# Designing a minibinder for a DUF1905 protein

The target is a DUF1905 domain-containing protein from Bacteroidota.

Target sequence: MTHHFKAKIYKIGINWAVDVPASIVQEMIPEKGYIRIKGQINGFEFIQTLVPVKNAPYRLFVNLIMMKGGKTALGETAAFTIAQNHTIVEQIYPMPAILDQELTKHQLHDQFNLLSASRRKDVFKYLSYLKTEETIKKNIDKLMVQLHNKDKNARIP

Starting binder: MSEKELRELVLSEFMYDYLMKALRKGDPELYQALLEIMEKYPDDADKAYKKMSRLVDIAKKLNQ

The two are predicted to dock like this:
């Protein structure tokens, strides 16, 4: 079932969001309070999750990719199409080969593995967004310095 | 996309991922606490991410 609505984009933290009309959410089946959706913002495709808000409409987070793809901005009204998404594909971010090589070269695998699983995933995800070997190497070097200094909260960016 | 914009996108996605993980675990108290951190620091993504990451790590250790 595809639903259509227009909503004004507001800021919440570093993210943006819109409210989803209750009449649309009533047509959907929450799982532990949240609803996985797929849709379009001004014709630009996205996959997101609707989240409950205490005493308020469900919230649809809008990220920078959606803002740019939908050619829209904070305070503007955008046109949305959404449907409940029953096809669940979890995104996997493997350790990049160049990071593995640098950890081996510097003998820092053990130090890297002291980071939490979530922190290690964040490193892999950030590296997956970088476009050039030069930028990837610069960020890996920043990480190596922190690991060499035994920083248990090492991070990139 | 500029380097600044990419950094902001990635940090926002890290924080969004923490919120979604808490919801999928069925942990409304953790979800609400994470959301409050993100909302409290709208202009300081580094501080928000640091505090959310810390809270997730603490919650994971308490469930072990």
């Amino acid at each position: 079932m595809t639903h259509h609505f227009k909503a004004k984009i507001y800021k919440i933290g570093i993210n943006w969001a819109v409210d989803v009309p209750a009449s649309i959410v009533q047509e959907m089946i929450p799982e532990k309070g949240y609803i996985r959706i797929k849709g379009q913002i001004n014709g630009f495709e996205f996959i997101q999750t609707l989240v409950p808000v205490k005493n308020a409409p469900y919230r649809l987070f809008v990220n920078l990719i959606m803002m740019k793809g939908g050619k829209t901005a904070l305070g503007e009204t955008a046109a949305f199409t959404i449907a409940q998404n029953h096809t669940i594909v979890e995104q996997i971010y493997p350790m990049p080969a160049i990071l593995d090589q640098e950890l081996t070269k510097h003998q820092l695998h053990d130090q890297f593995n002291l980071l939490s699983a979530s922190r290690r995933k964040d490193v892999f995800k950030y590296l997956s967004y970088l476009k050039t070997e030069e930028t990837i190497k610069k960020n890996i070097d920043k990480l190596m310095v922190q690991l060499h200094n035994k920083d248990k909260n090492a991070r990139i960016p | 996309m500029s380097e600044k914009e990419l950094r902001e996108l990635v940090l926002s996605e890290f924080m969004y991922d923490y919120l979604m993980k808490a919801l999928r675990k069925g942990d409304p108290e953790l979800y609400q606490a994470l959301l409050e951190i993100m909302e409290k620091y709208p202009d300081d993504a580094d501080k928000a991410y640091k505090k959310m990451s810390r809270l997730v790590d603490i919650a994971k250790k308490l469930n072990q």

Nothing was measured in a lab: every structure and every effect described here is a computer prediction.

## The first helix and its neighbors

The first variant, E8D+K21R, was predicted to impair binding relative to the template, the best design so far and initially the starting binder. D8 lay closer against the target's I14 than E8 had, and R21 hydrogen-bonded to the target's S118. However, the binder's Y18 lost its hydrogen bond to the target's D122, which may have outweighed those gains.

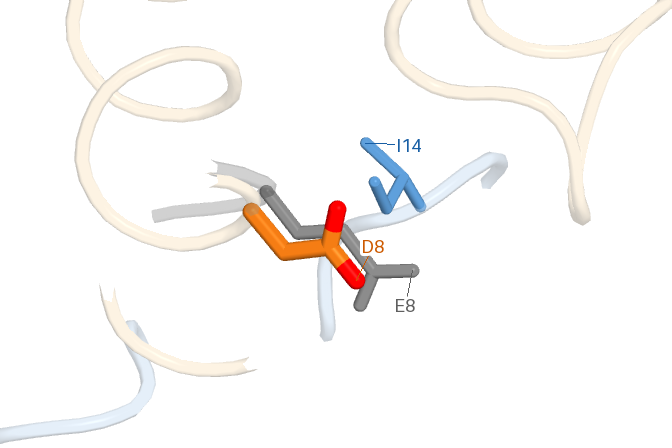
E8D beside the target's I14, with the old side chain in gray, the new one in orange and target residues in blue. In every panel, a dashed line is a polar contact in that particular model; the text follows the consensus of the predictions, so the two can differ.

L9V+Y31H was predicted to impair binding severely, and the variant could not be placed reliably on the target. In the first helix, L9 had rested against the target's N63, L64 and I65, while Y31 in the second helix only grazed the target's V51 and P52. A shorter valine might underfill the leucine's site, but the mutations were not separated.

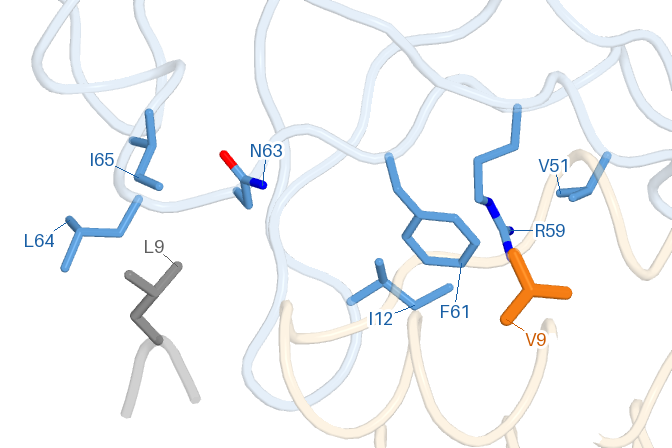
L9V laid onto the template's pose, near target residues including N63, L64 and I65.

With E8K+L23F, predicted binding again fell sharply, leaving no dependable pose. E8 had been at the margin, by the target's I14, whereas L23 nestled against the target's Y34 and V51. Either the charge reversal or the bulkier ring could have been responsible.

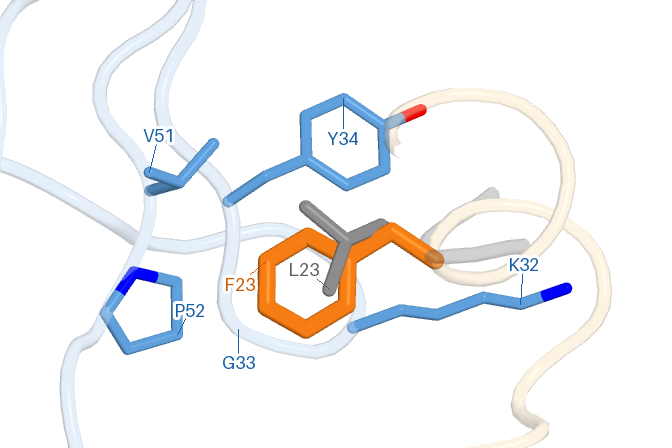
L23F among target residues including Y34, V51 and P52.

K25E+Y49M was predicted to impair binding greatly. K25 had only brushed the target's K32, and E25 found no lasting partner. Y49, in the third helix, had hydrogen-bonded to the target's D122 and leaned against both it and R155. Methionine lacks that hydroxyl and ring, and the binder adopted a different pose with M49 on the target's F61, suggesting that the tyrosine helped set the orientation.

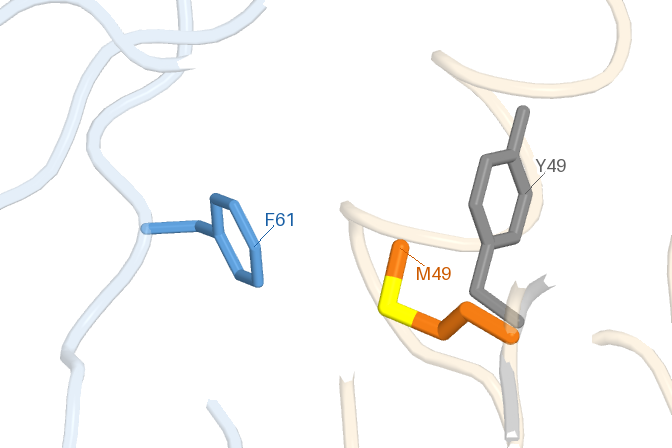
Y49M and the target's F61, with the old binder laid onto the new pose.

Y18L+R24Q left predicted binding about the same, so the template stayed. L18 gave up the tyrosine's contacts with the target's S118 and D122. Q24 kept the backbone hydrogen bond to the target's K32 and the contact with Y34, added a hydrogen bond to Y34, and removed a positive charge from beside the target's R36. Gains and losses may have cancelled, although Y18's hydrogen bond might simply matter little.

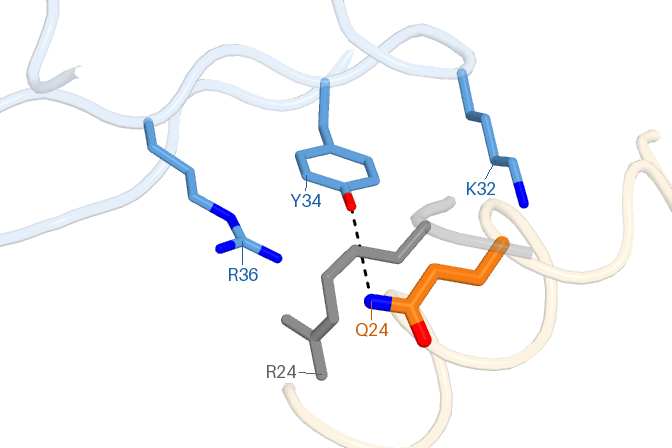
R24Q with the target's K32, Y34 and R36.

A large drop in predicted binding followed L9V+D46S. V9 reached the target's L64 but no longer N63 or I65, and S46, in the third helix, could not replace the aspartate's salt bridge to the target's R155. Both variants containing L9V had fared badly, which cast suspicion on valine without isolating it.

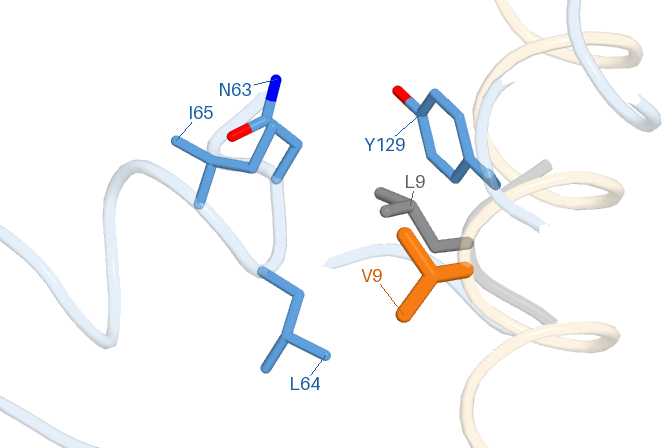
L9V near the target's N63, L64, I65 and Y129.

M1Y+L23I was also predicted to impair binding heavily, and yielded no trustworthy pose. M1 had touched the target's L64 from the binder's tip. Isoleucine is as hydrophobic as leucine but branches nearer the backbone, so it may have fitted the target's Y34 and V51 poorly. The new tyrosine could also have been at fault.

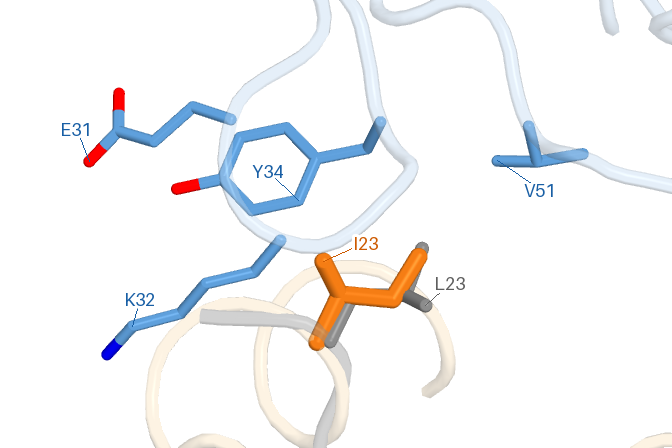
L23I laid onto the template's pose, beside the target's E31, K32, Y34 and V51.

## The target's strands and the binder's third helix

Y16H was predicted to improve binding and became the template. Y16, midway along the first helix, had hydrogen-bonded to the target's Q48 and the backbone of T49, and rested on F61. The smaller histidine only skimmed this surface, so its own contacts did not explain the gain. It may have let the binder settle differently: the binder's S12 gained a hydrogen bond to the target's N15, and the binder's Y31 moved against the target's P52.

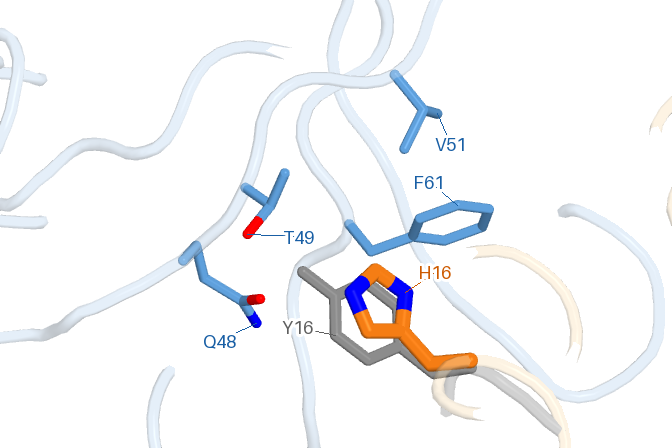
Y16H facing the target's Q48, T49, V51 and F61.

D57R+K60E, in the third helix, improved predicted binding further, and both mutations were carried forward. D57 had been only loosely against the target's S116. The longer arginine lay along it and hydrogen-bonded to the target's N153, despite approaching the positive R119. K60 had lacked a consistent partner, whereas E60 hydrogen-bonded to the target's S118. That serine lies near the start of a helix, where a negative side chain is often welcome, though either mutation could have supplied the benefit.

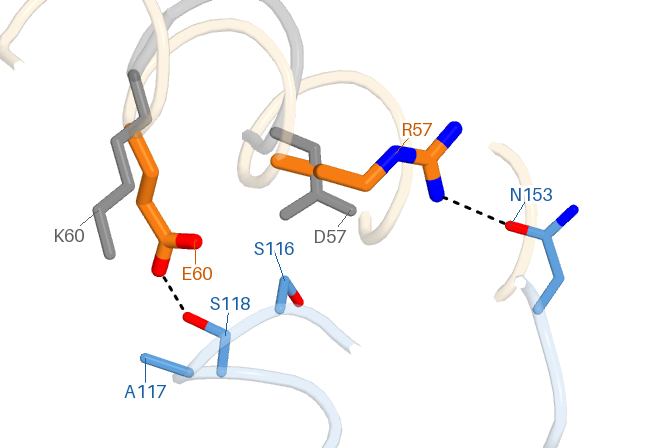
D57R+K60E with the target's S116, A117, S118 and N153.

## The target's helical face and loops

E13Y+F14V was predicted to impair binding drastically. E13 had formed a salt bridge with the target's K125 and a hydrogen bond to Y129, while F14 sat against the target's D122, K125 and P157. Y13 touched the target's N63 and Y129 but had no charge to offer the lysine, and the small V14 lost touch with the target. The middle of the first helix probably needed the charge, the ring or both.

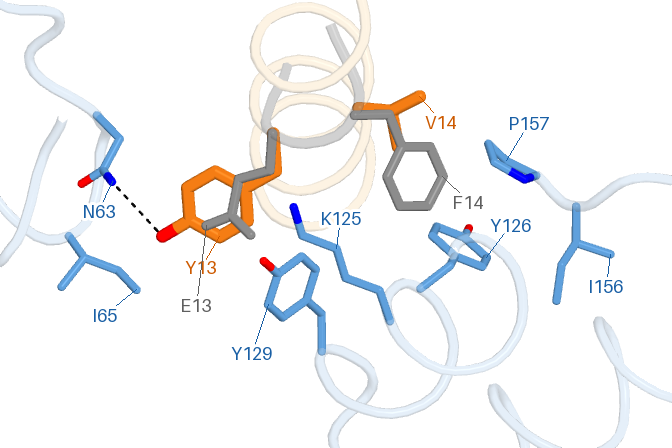
E13Y+F14V near target residues including K125, Y126, Y129 and P157.

Y31H+P42A was predicted to improve binding and gave the next template. H31 kept the tyrosine's contact with the target's P52, including the hydrogen bond to its backbone, and also reached V51. Nearby, the binder's Q32 gained a hydrogen bond to the backbone of the target's K54. In the loop after the second helix, A42 traded the proline's contacts with the target's K11 and G13 for one with I12. The smaller ring or the freer loop may have allowed a closer fit. Y31H's presence here also pointed further toward L9V as the problem in their earlier pairing.

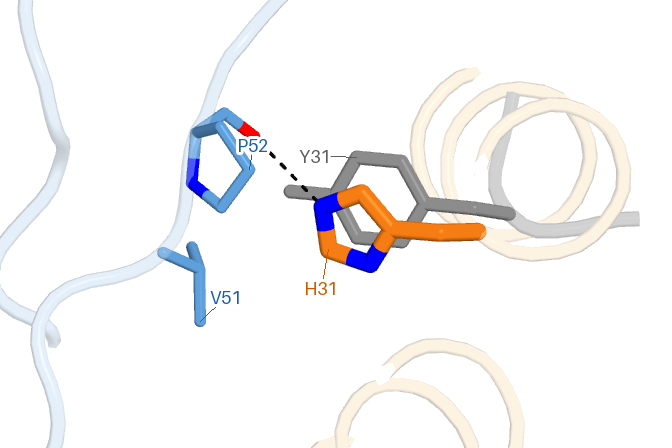
Y31H against the target's V51 and P52.

On its own, A45W was predicted to impair binding substantially. Like the alanine, this third-helix tryptophan touched the target's I14. The binder's E8, however, lost I14, and its M1 and E5 left the target's L64. Despite some new contacts elsewhere, the large ring seemed to push the first helix out of place.

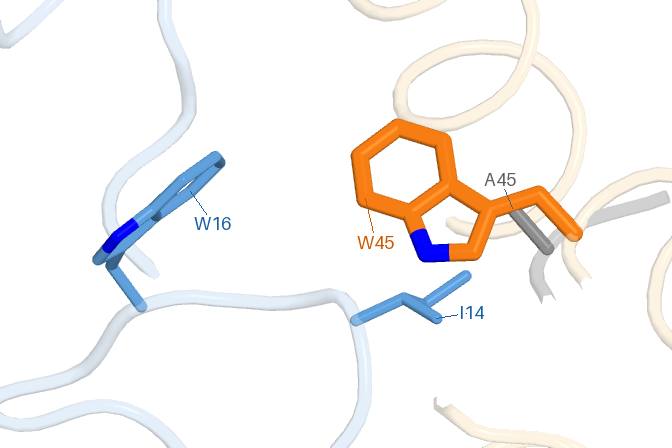
A45W with the target's I14 and W16.

The single mutation F14N brought a steep fall in predicted binding. Asparagine kept none of the phenylalanine's contacts, the pose shifted, and the binder's E13 lost its salt bridge to the target's K125. Together with the valine variant, this suggested that a large hydrophobic side chain at position 14 held its neighbors in register.

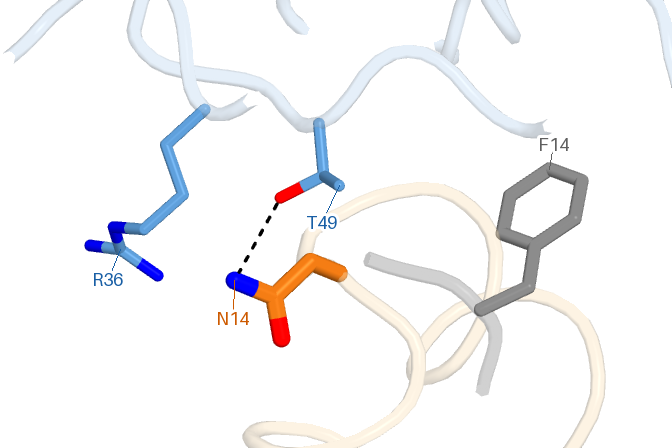
F14N with the target's R36 and T49, the old binder laid onto the new pose.

## The V51 and S118 patches

L23M+E60T was predicted to impair binding. L23 had by now been touching the target's Y34, V51 and P52, but the flexible methionine retained only Y34. T60, shorter and uncharged, lost the glutamate's hydrogen bonds to the side chain and backbone of the target's S118. The cost could have come from either patch.

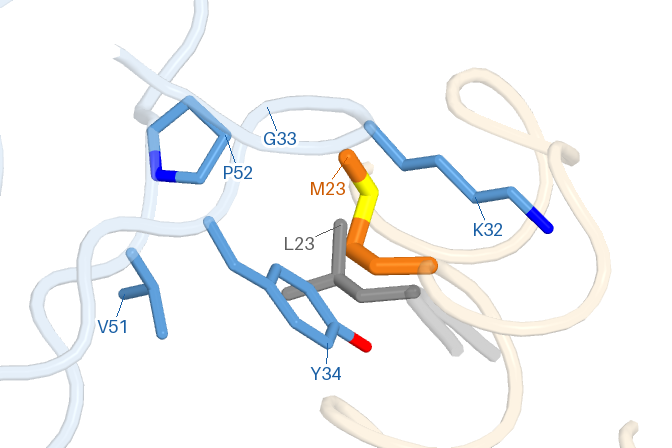
L23M beside target residues including Y34, V51 and P52.

For Y18A+L35W, the predicted loss of binding was large. Alanine could not reach the target's S118 and D122, and position 35, in the second helix, moved from the target's V53 to V51 and F61. The first helix changed partners too, with the binder's E5 losing its salt bridge to the target's K68. Since Y18L had been tolerated in an earlier pair, the tryptophan's bulk was a plausible cause, although alanine may have been too small.

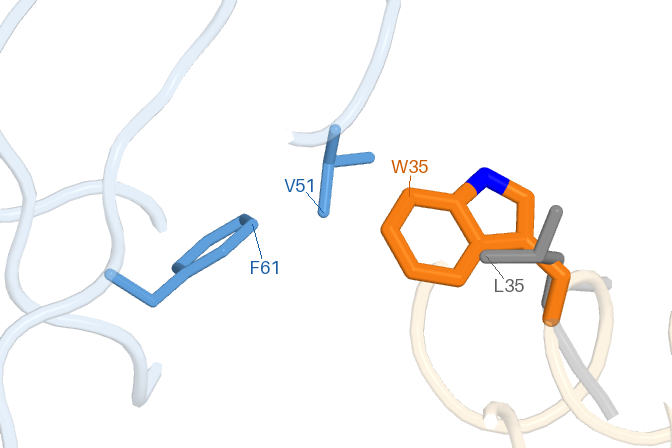
L35W near the target's V51 and F61, with the old binder laid onto the new pose.

H31F+E39L was predicted to impair binding sharply. Phenylalanine has no side-chain group for a conventional hydrogen bond, and F31 left the target's V51 and P52 for Y34. L39, also in the second helix, gave up the glutamate's salt bridge to the target's R59 and its contact with I12, merely grazing F61. Added hydrophobicity apparently could not replace these polar interactions.

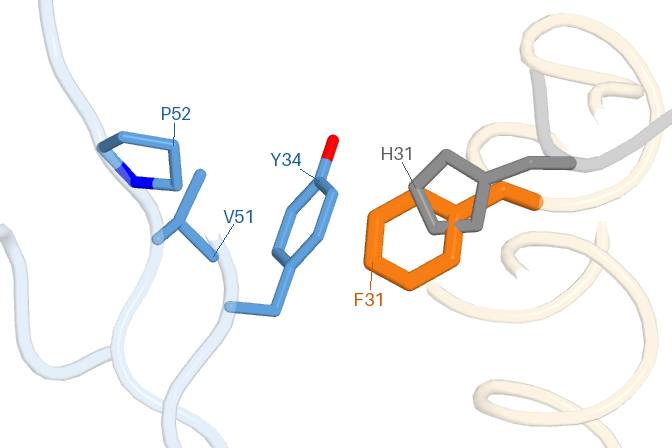
H31F with the target's Y34, V51 and P52.

H31Y+E60K, which restored two starting residues, was predicted to impair binding. Y31 still hydrogen-bonded to the backbone of the target's P52 but no longer sat against V51, and the binder's Q32 lost the target's K54. K60 made no bond to the target's S118. This supported keeping H31 and E60 together, without showing which mattered more.

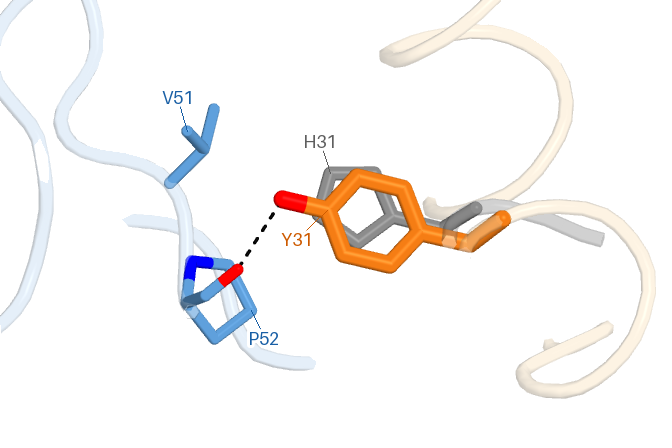
H31Y beside the target's V51 and P52.

## What the target wants

The best design carried Y16H+Y31H+P42A+D57R+K60E. It had a confidently modelled interface and was predicted to bind far better than the starting binder.

Final binder: MSEKELRELVLSEFMHDYLMKALRKGDPELHQALLEIMEKYADDADKAYKKMSRLVRIAEKLNQ

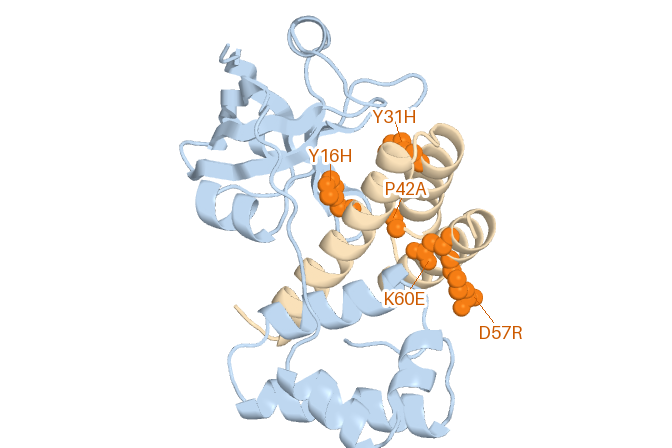
The final complex, with the target in pale blue, the binder in pale orange and the side chains that differ from the start as orange spheres.

Single mutations gave the clearest guidance. At binder position 14, the predictions favored a large hydrophobic ring against the target's D122, K125 and P157. They preferred a small residue at 45, beside the target's I14, and histidine over tyrosine at 16.

Paired mutations gave less certain advice. The predictions favored leucine at binder position 9, by the target's N63 and I65, and at 23 and 35, around the target's Y34 and V51 to V53. They favored acidic residues at 13, 39 and 46, facing the target's K125, R59 and R155, respectively. The better designs also had hydrogen-bonding side chains: the binder's H31 for the target's P52 backbone, Y49 for D122, R57 for N153 and E60 for S118. Alanine suited the binder's loop at 42, at least alongside H31.

The changes to avoid, according to the predictions, were shrinking positions 9 or 14, reshaping L23, placing tryptophan at 45 and possibly 35, and trading salt bridges for uncharged side chains.